The target is a YbaB/EbfC family nucleoid-associated protein from Glycomycetaceae.

Target sequence: MSSEMDFKQQFQQQSRQVEEIAKSVEAEVSSDDSAVRVIVGAGGSIKDMELTHRAFQKSGAELGELIVDTLRKAERRVQEEMSSRMSEVFGRTISPDDLGRRPQDD

Starting minibinder: SIEEALERALEQMLDYYEEDEEEEEEEEDILAKIVSILAALAASGLISIPSAKRILRRVRRRFRRRR

Predicted starting complex, target first:
Amino acid sequence: MSSEMDFKQQFQQQSRQVEEIAKSVEAEVSSDDSAVRVIVGAGGSIKDMELTHRAFQKSGAELGELIVDTLRKAERRVQEEMSSRMSEVFGRTISPDDLGRRPQDD
Amino acid sequence: SIEEALERALEQMLDYYEEDEEEEEEEEDILAKIVSILAALAASGLISIPSAKRILRRVRRRFRRRR
Repeated sequence: MSSEMDFKQQFQQQSRQVEEIAKSVEAEVSSDDSAVRVIVGAGGSIKDMELTHRAFQKSGAELGELIVDTLRKAERRVQEEMSSRMSEVFGRTISPDDLGRRPQDD
Repeated sequence: SIEEALERALEQMLDYYEEDEEEEEEEEDILAKIVSILAALAASGLISIPSAKRILRRVRRRFRRRR
């Protein structure tokens, strides 16, 4: 049905849309006590991390666990936002597996 | 990168502790806190072990005034 040129053109257009969404999606999450605040982008990249004086007064084990917890909350929110944005743009449900497979090194 | 963000956050924490003027007496406590933070992040897969060791090495250089 479609020619090879039409498939390549559609694939490149969809790839640009995915890249733009990935660049724009991020989540900002703070811990319940506001000791830790993070901003996470698509793919789990950490764009910012802020510790307050409340964080400095915690034990290392407490702070480490809180940072991990806060980052995981932010990552979940980003994944949910990515899925929502992809569904709105492409008119179908996008799984995290689709997002994780598209970038290829080779 | 997570490494850069973490290094900045840890530097802010170290600056906070230096203002207390008890750095020599608390050096091992501060290092243990940092080790615990790095270990939690590494165990969770958020940073690599090599990155955690690199960050710890830089922190240890900051404490080279031990005598």

All structures and binding outcomes here are computed predictions, not laboratory measurements.

## Mutant 1

The binder mutations are Ala5 to Phe, Lys33 to Ala and Ser36 to Thr. Ala5 grazes the target's Ile46 and Met49, Lys33 hydrogen-bonds to its Lys58 backbone, and both Lys33 and Ser36 touch its Gly60.

Predicted binding is sharply reduced, and the binder has no reliable placement. Losing the hydrogen bond may contribute.

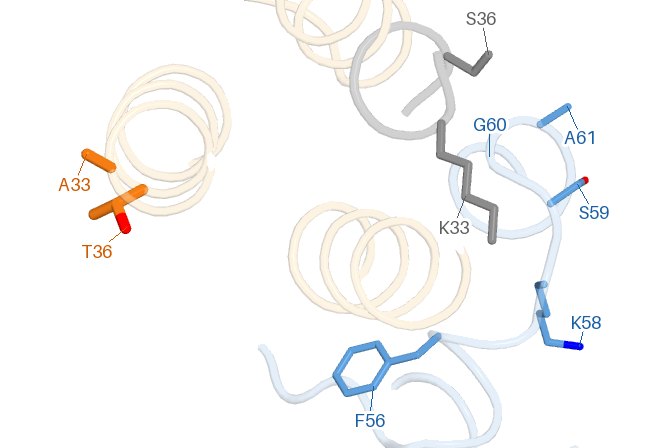
Lys33 to Ala and Ser36 to Thr, overlaid on the parent's pose near target Lys58 and Gly60, with old side chains gray, new ones orange and target residues blue. Here and below, any dashes link polar atoms that lie close in one sampled model; some don't hold up in repeat predictions, and the text doesn't count them.

## Mutant 2

Ser1 goes to Thr, Tyr16 to Ser and Ser36 to Thr. Ser1 brushes target Ile46, Tyr16 rests against target His53 and Phe56, and Ser36 meets target Gly60.

Predicted affinity falls steeply, leaving no trustworthy complex. A small serine probably cannot replace tyrosine's contact with two aromatic rings.

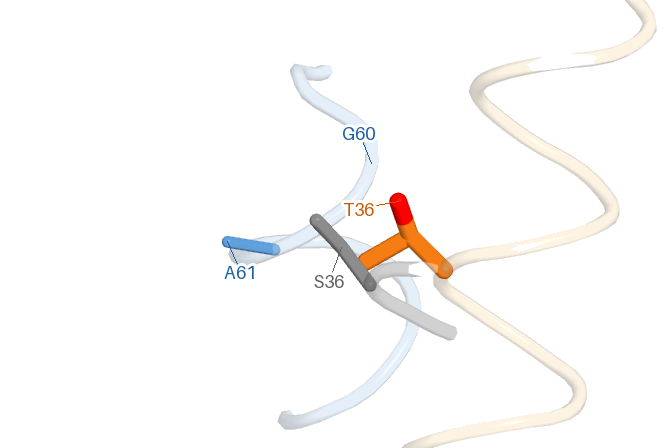
Ser36 to Thr beside target Gly60 and Ala61.

## Mutant 3

The binder's first helix takes Gln12 to Arg, Tyr16 to Asn and Tyr17 to Met. On the target, Gln12 skims Leu51 and Phe56, Tyr16 covers His53 and Phe56, and Tyr17 hydrogen-bonds to the Phe56 backbone.

This is expected to be a much weaker binder, with an uncertain position. All three mutations disturb the surroundings of target Phe56, so any could be responsible.

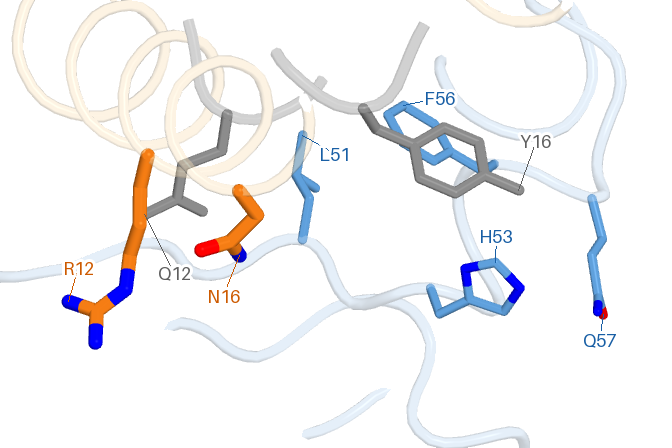
Gln12 to Arg and Tyr16 to Asn near target Leu51, His53 and Phe56.

## Mutant 4

Here the mutations are Tyr17 to Lys, Ser36 to Ile and Leu41 to Ile. Tyr17 bonds to the target's Phe56 backbone, Ser36 touches its Gly60, and Leu41 just reaches its Ile67 and Val68.

Predicted binding is essentially unchanged, and the parent sequence stays. Lys17 makes no lasting contact, but Ile36 adds target Ala61 and Ile41 fits more closely against Ile67 and Val68. Either the hydrogen bond is dispensable or the extra packing offsets its loss.

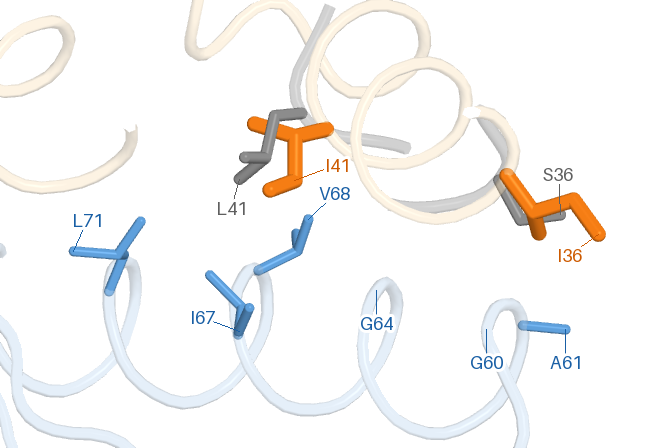
Leu41 to Ile and Ser36 to Ile along target Gly60, Ala61, Ile67 and Val68.

## Mutant 5

Tyr16 changes to Thr, Lys33 to Ala and Ala40 to Ser. The old residues contact the target at His53 and Phe56, at Lys58 and Gly60, and at Gly64, respectively.

Predicted affinity drops a long way, and no dependable pose emerges. Removing both an aromatic contact and a backbone hydrogen bond may be too much.

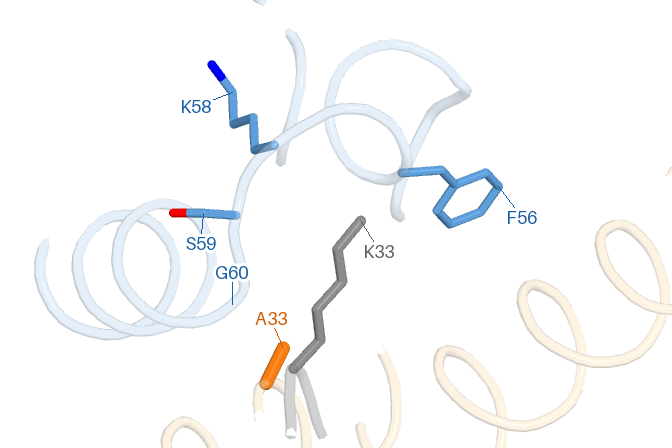
Lys33 to Ala, overlaid on the parent's pose near target Lys58 and Gly60.

## Mutant 6

This mutant combines Ala5 to Met, Tyr16 to His and Ala40 to Leu. Ala5 lightly touches the target's Ile46 and Met49, Tyr16 meets its His53 and Phe56, and Ala40 sits over its Gly64.

Predicted binding is reduced, with the pose in doubt. Glycine lets a neighbouring helix come very close, so leucine may be too long here, though the other mutations could also matter.

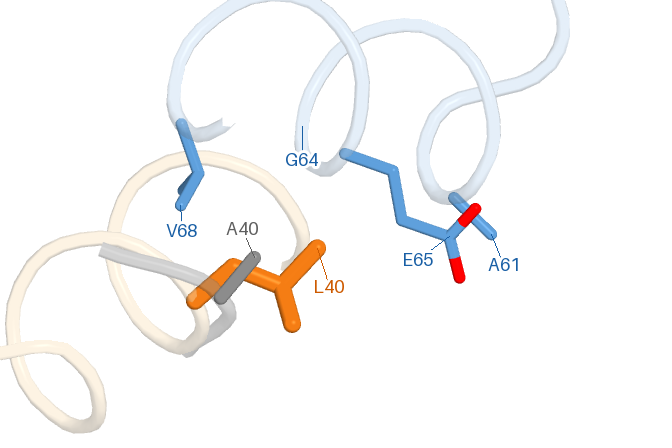
Ala40 to Leu near target Gly64, Glu65 and Val68.

## Mutant 7

Ala9 becomes Tyr, Lys33 becomes Pro and Leu46 becomes Ala. Ala9 nestles against the target's Met49 and Leu51, Lys33 bonds to its Lys58 backbone, and Leu46, in a binder loop, touches its Val68.

A far weaker binder is expected, and its placement is unresolved. Tyrosine may crowd the target's strand, while proline cannot donate a hydrogen bond and can strain a helix.

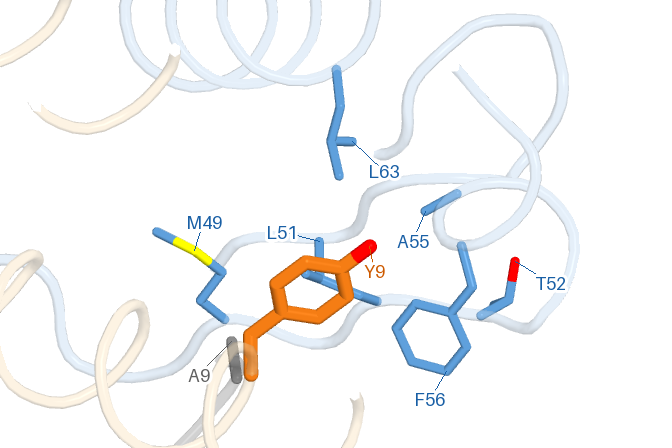
Ala9 to Tyr, overlaid on the parent's pose at target Met49 and Leu51.

## Mutant 8

The mutations are Gln12 to Glu, Lys33 to Tyr and Ala40 to Asp. On the target, Gln12 grazes Leu51 and Phe56, Lys33 engages Lys58 and Gly60, and Ala40 faces Gly64.

Predicted affinity falls heavily, with no convincing complex. One plausible cost is burying aspartate's charge against a helix that carries the target's own Glu65.

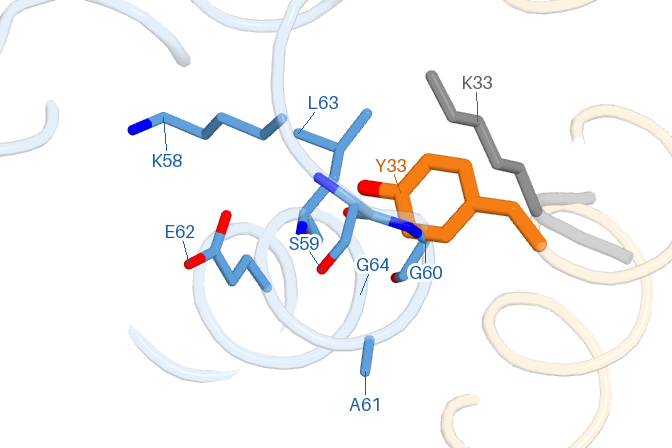
Lys33 to Tyr, overlaid on the parent's pose along target Lys58 to Gly64.

## Mutant 9

Ala9 to Trp joins Ser36 to Ile and Leu41 to Ile. Ala9 contacts the target's Met49 and Leu51, Ser36 its Gly60, and Leu41, faintly, its Ile67 and Val68.

Predicted binding is greatly reduced, and the binder finds no settled position. Both isoleucines are tolerated in mutant 4, so suspicion falls on tryptophan, which is probably too bulky.

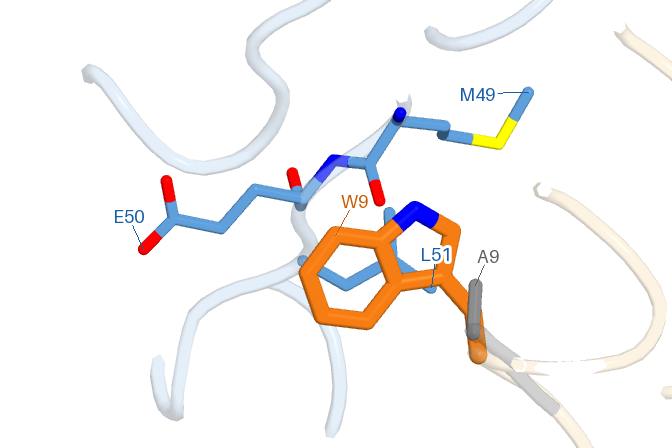
Ala9 to Trp, overlaid on the parent's pose at target Met49, Glu50 and Leu51.

## Mutant 10

Tyr16 goes to Gly, Tyr17 to Ala and Leu41 to Phe. The tyrosines engage the target around His53 and Phe56, while Leu41 brushes its Ile67 and Val68.

This is expected to be a much weaker binder, without a credible pose. Glycine both removes the aromatic contact and tends to loosen helices, making it a likely contributor.

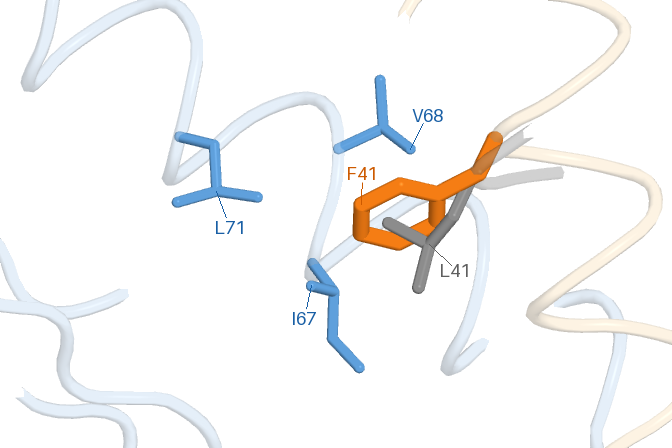
Leu41 to Phe near target Ile67, Val68 and Leu71.

## Mutant 11

This set is Leu6 to Tyr, Ile37 to Gln and Leu41 to Phe. Ile37 lies against the target's Gly60, Leu63 and Gly64. Leu6 only skims its Met49, and Leu41 its Ile67 and Val68.

Predicted affinity plunges, and the complex is uncertain. Polar glutamine probably suits this nonpolar patch poorly, and the new rings may add crowding.

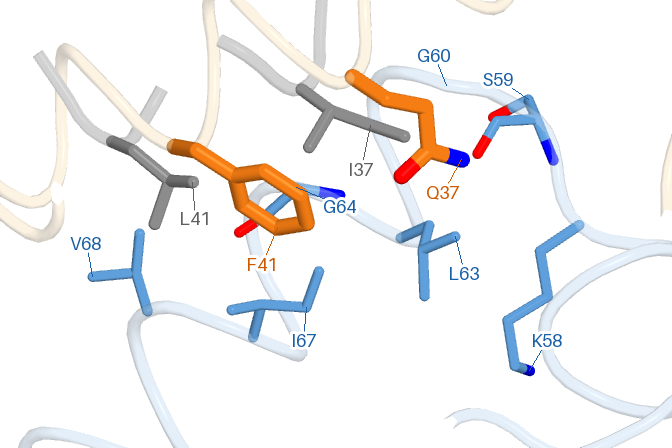
Ile37 to Gln and Leu41 to Phe, overlaid on the parent's pose along target Gly60, Leu63, Gly64 and Ile67.

## Mutant 12

Arg8 changes to Lys, Lys33 to Gln and Ala40 to Val. Arg8 has no lasting target contact, Lys33 bonds to the target's Lys58 backbone and touches its Gly60, and Ala40 covers its Gly64.

Predicted binding is improved, and this becomes the parent sequence. Gln33 hydrogen-bonds to the backbone of both target Phe56 and Lys58, Val40 reaches target Glu65 as well as Gly64, and Lys8 stays uninvolved. The amide's extra bond and valine's compact bulk could each help.

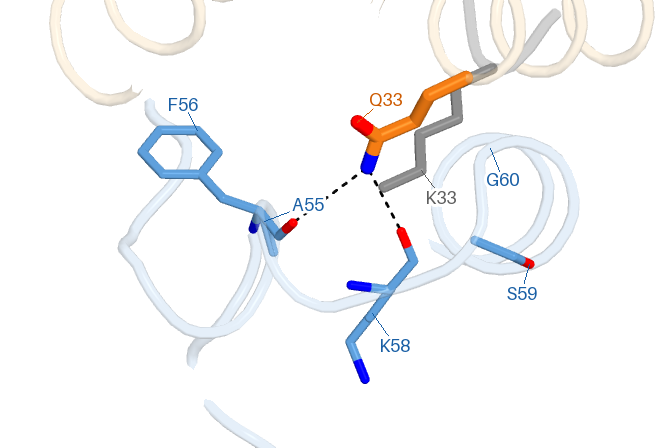
Lys33 to Gln beside target Phe56, Lys58 and Gly60.

## Mutant 13

Ile2 goes to Met and Ser44 to Ala. Ile2 touches the target's Ile46, and Ser44 its Val68.

Predicted affinity rises, and both mutations enter the parent sequence. Flexible Met2 keeps target Ile46 and extends to Met49 and Leu71. Ala44 still meets Val68, and its helix-friendly methyl probably suits that hydrophobic partner better than a hydroxyl does.

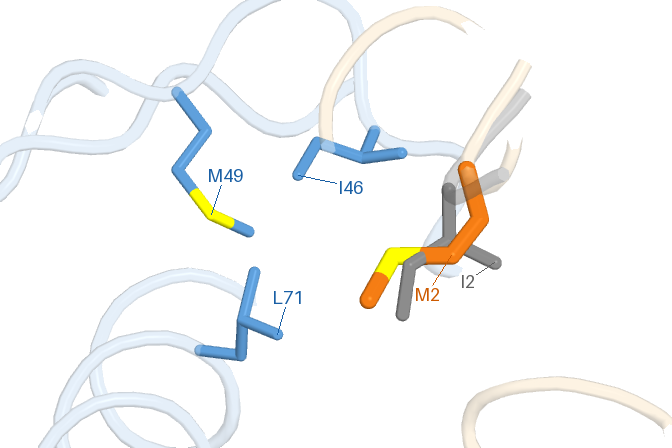
Ile2 to Met among target Ile46, Met49 and Leu71.

## Mutant 14

The mutations are Ser36 to Pro, Leu38 to Ile and Leu46 to Lys. Ser36 touches target Gly60, Leu38 has no regular partner on the target, and Leu46 now rests on target Val68 and Leu71.

Predicted binding is reduced, so the parent sequence stays. Yet Pro36 adds target Ala61, Lys46 keeps leucine's contacts while forming a salt bridge with target Glu75, and Ile38 remains off the interface. These contacts do not explain the decline.

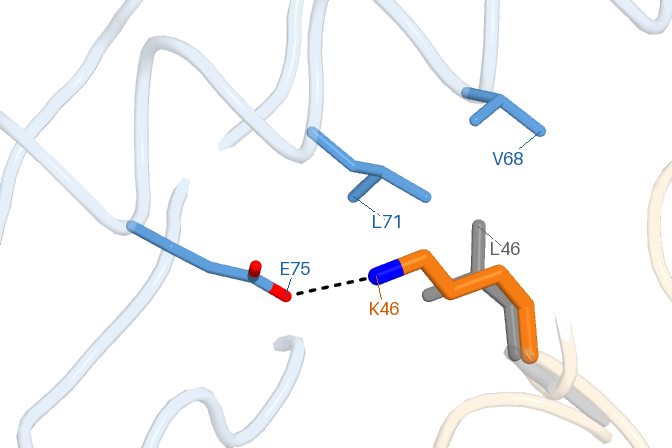
Leu46 to Lys near target Val68, Leu71 and Glu75.

## Mutant 15

Ser1 becomes Met, Ser36 becomes Thr and Leu46 becomes Phe. On the target, Ser1 grazes Ile46, Ser36 meets Gly60, and Leu46 contacts Val68 and Leu71.

A weaker binder is expected. Thr36 gains target Ala61 and Phe46 gains target Arg72, but the binder's Met2 loses Met49 and Leu71, and its Ala5 loses Ile46. The larger side chains may nudge the first helix away.

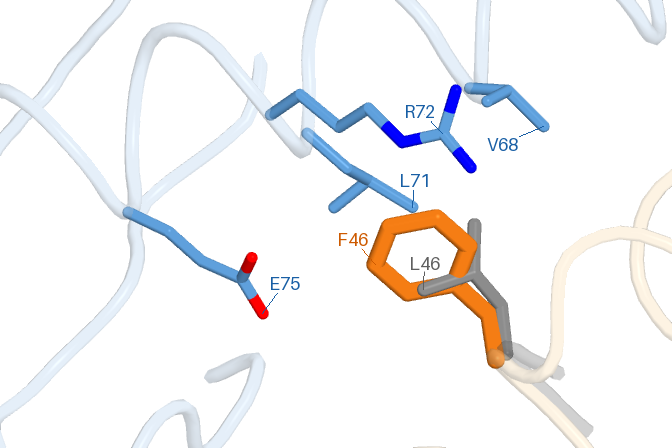
Leu46 to Phe near target Val68, Leu71, Arg72 and Glu75.

## Mutant 16

This mutant carries Leu6 to Asn, Met13 to Phe and Tyr16 to Phe. Leu6 brushes the target's Met49, Met13 leans on its Phe56, and Tyr16 spans its His53 and Phe56.

Predicted affinity falls sharply, with no reliable pose. Position 16 stays aromatic, but its hydroxyl may matter. Alternatively, Phe13 may crowd the interface or Asn6 may destabilize the helix.

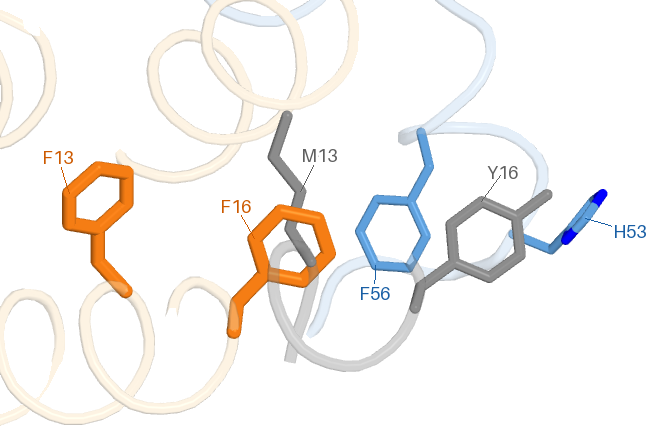
Tyr16 to Phe and Met13 to Phe, overlaid on the parent's pose at target His53 and Phe56.

## Mutant 17

Ala9 to Leu accompanies Ser36 to Pro and Leu46 to Lys. Ala9 touches the target's Met49 and Leu51, Ser36 its Gly60, and Leu46 its Val68 and Leu71.

Predicted binding is improved, and all three mutations are kept. Leu9 retains alanine's partners, Pro36 covers target Gly60 and Ala61, and Lys46 touches target Leu71 and pairs with Glu75. The binder's Ser1 and Gln12 gain hydrogen bonds to the target backbone, while Tyr17 loses its bond and Met2 gives up Met49 and Leu71.

Leu9 probably fills space that alanine leaves empty, without an aromatic ring's bulk. Mutant 14 shares Pro36 and Lys46, which points toward Leu9, but it also carries Ile38, so the comparison is imperfect.

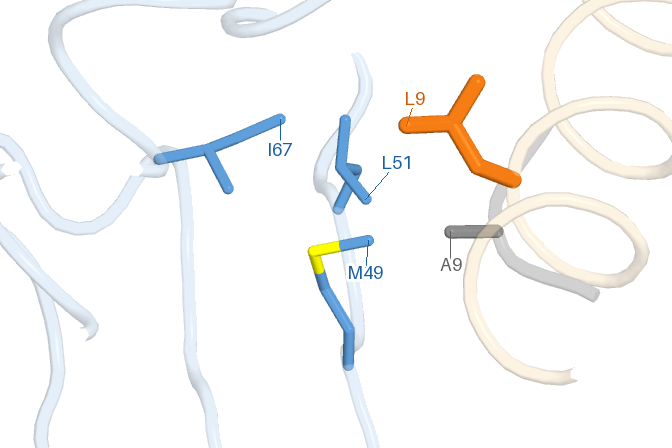
Ala9 to Leu among target Met49, Leu51 and Ile67.

## What this target wants

The best design combines mutants 12, 13 and 17. It has a confidently modelled interface and is expected to bind far more strongly than the starting minibinder.

Final sequence: SMEEALEKLLEQMLDYYEEDEEEEEEEEDILAQIVPILAVLAAAGKISIPSAKRILRRVRRRFRRRR

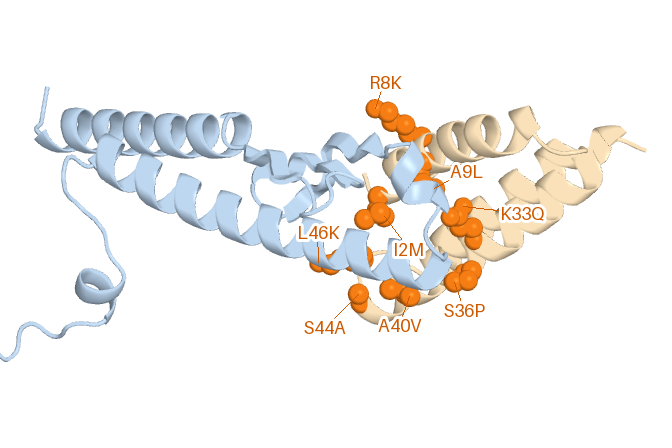
The final complex, with the target pale blue, the binder pale orange and the changed side chains as orange spheres.

On the binder's first helix, the predictions favor nonpolar side chains along the target's Ile46, Met49 and Leu51: Met2, Ala5 and a medium-sized Leu9. Met13 and Tyr16 cover target Phe56, and every mutant that replaces Tyr16 fares worse, though always alongside other mutations.

On the second helix, they favor compact, nonpolar Pro36, Ile37, Val40, Leu41 and Ala44 against the target helix from Gly60 to Val68.

Polar groups are favored where they find partners. The binder's Ser1, Gln12 and Gln33 bond to the target backbone, Lys46 pairs with target Glu75, and Lys8 forms salt bridges with target Asp48 and Glu50 in the final complex.

The predictions argue against aromatic rings at binder positions 9 and 41, polar residues at 37 and 40, leucine at 40, and losing the hydrogen-bonding side chain at 33. Because the mutations come in groups, these are patterns rather than isolated effects.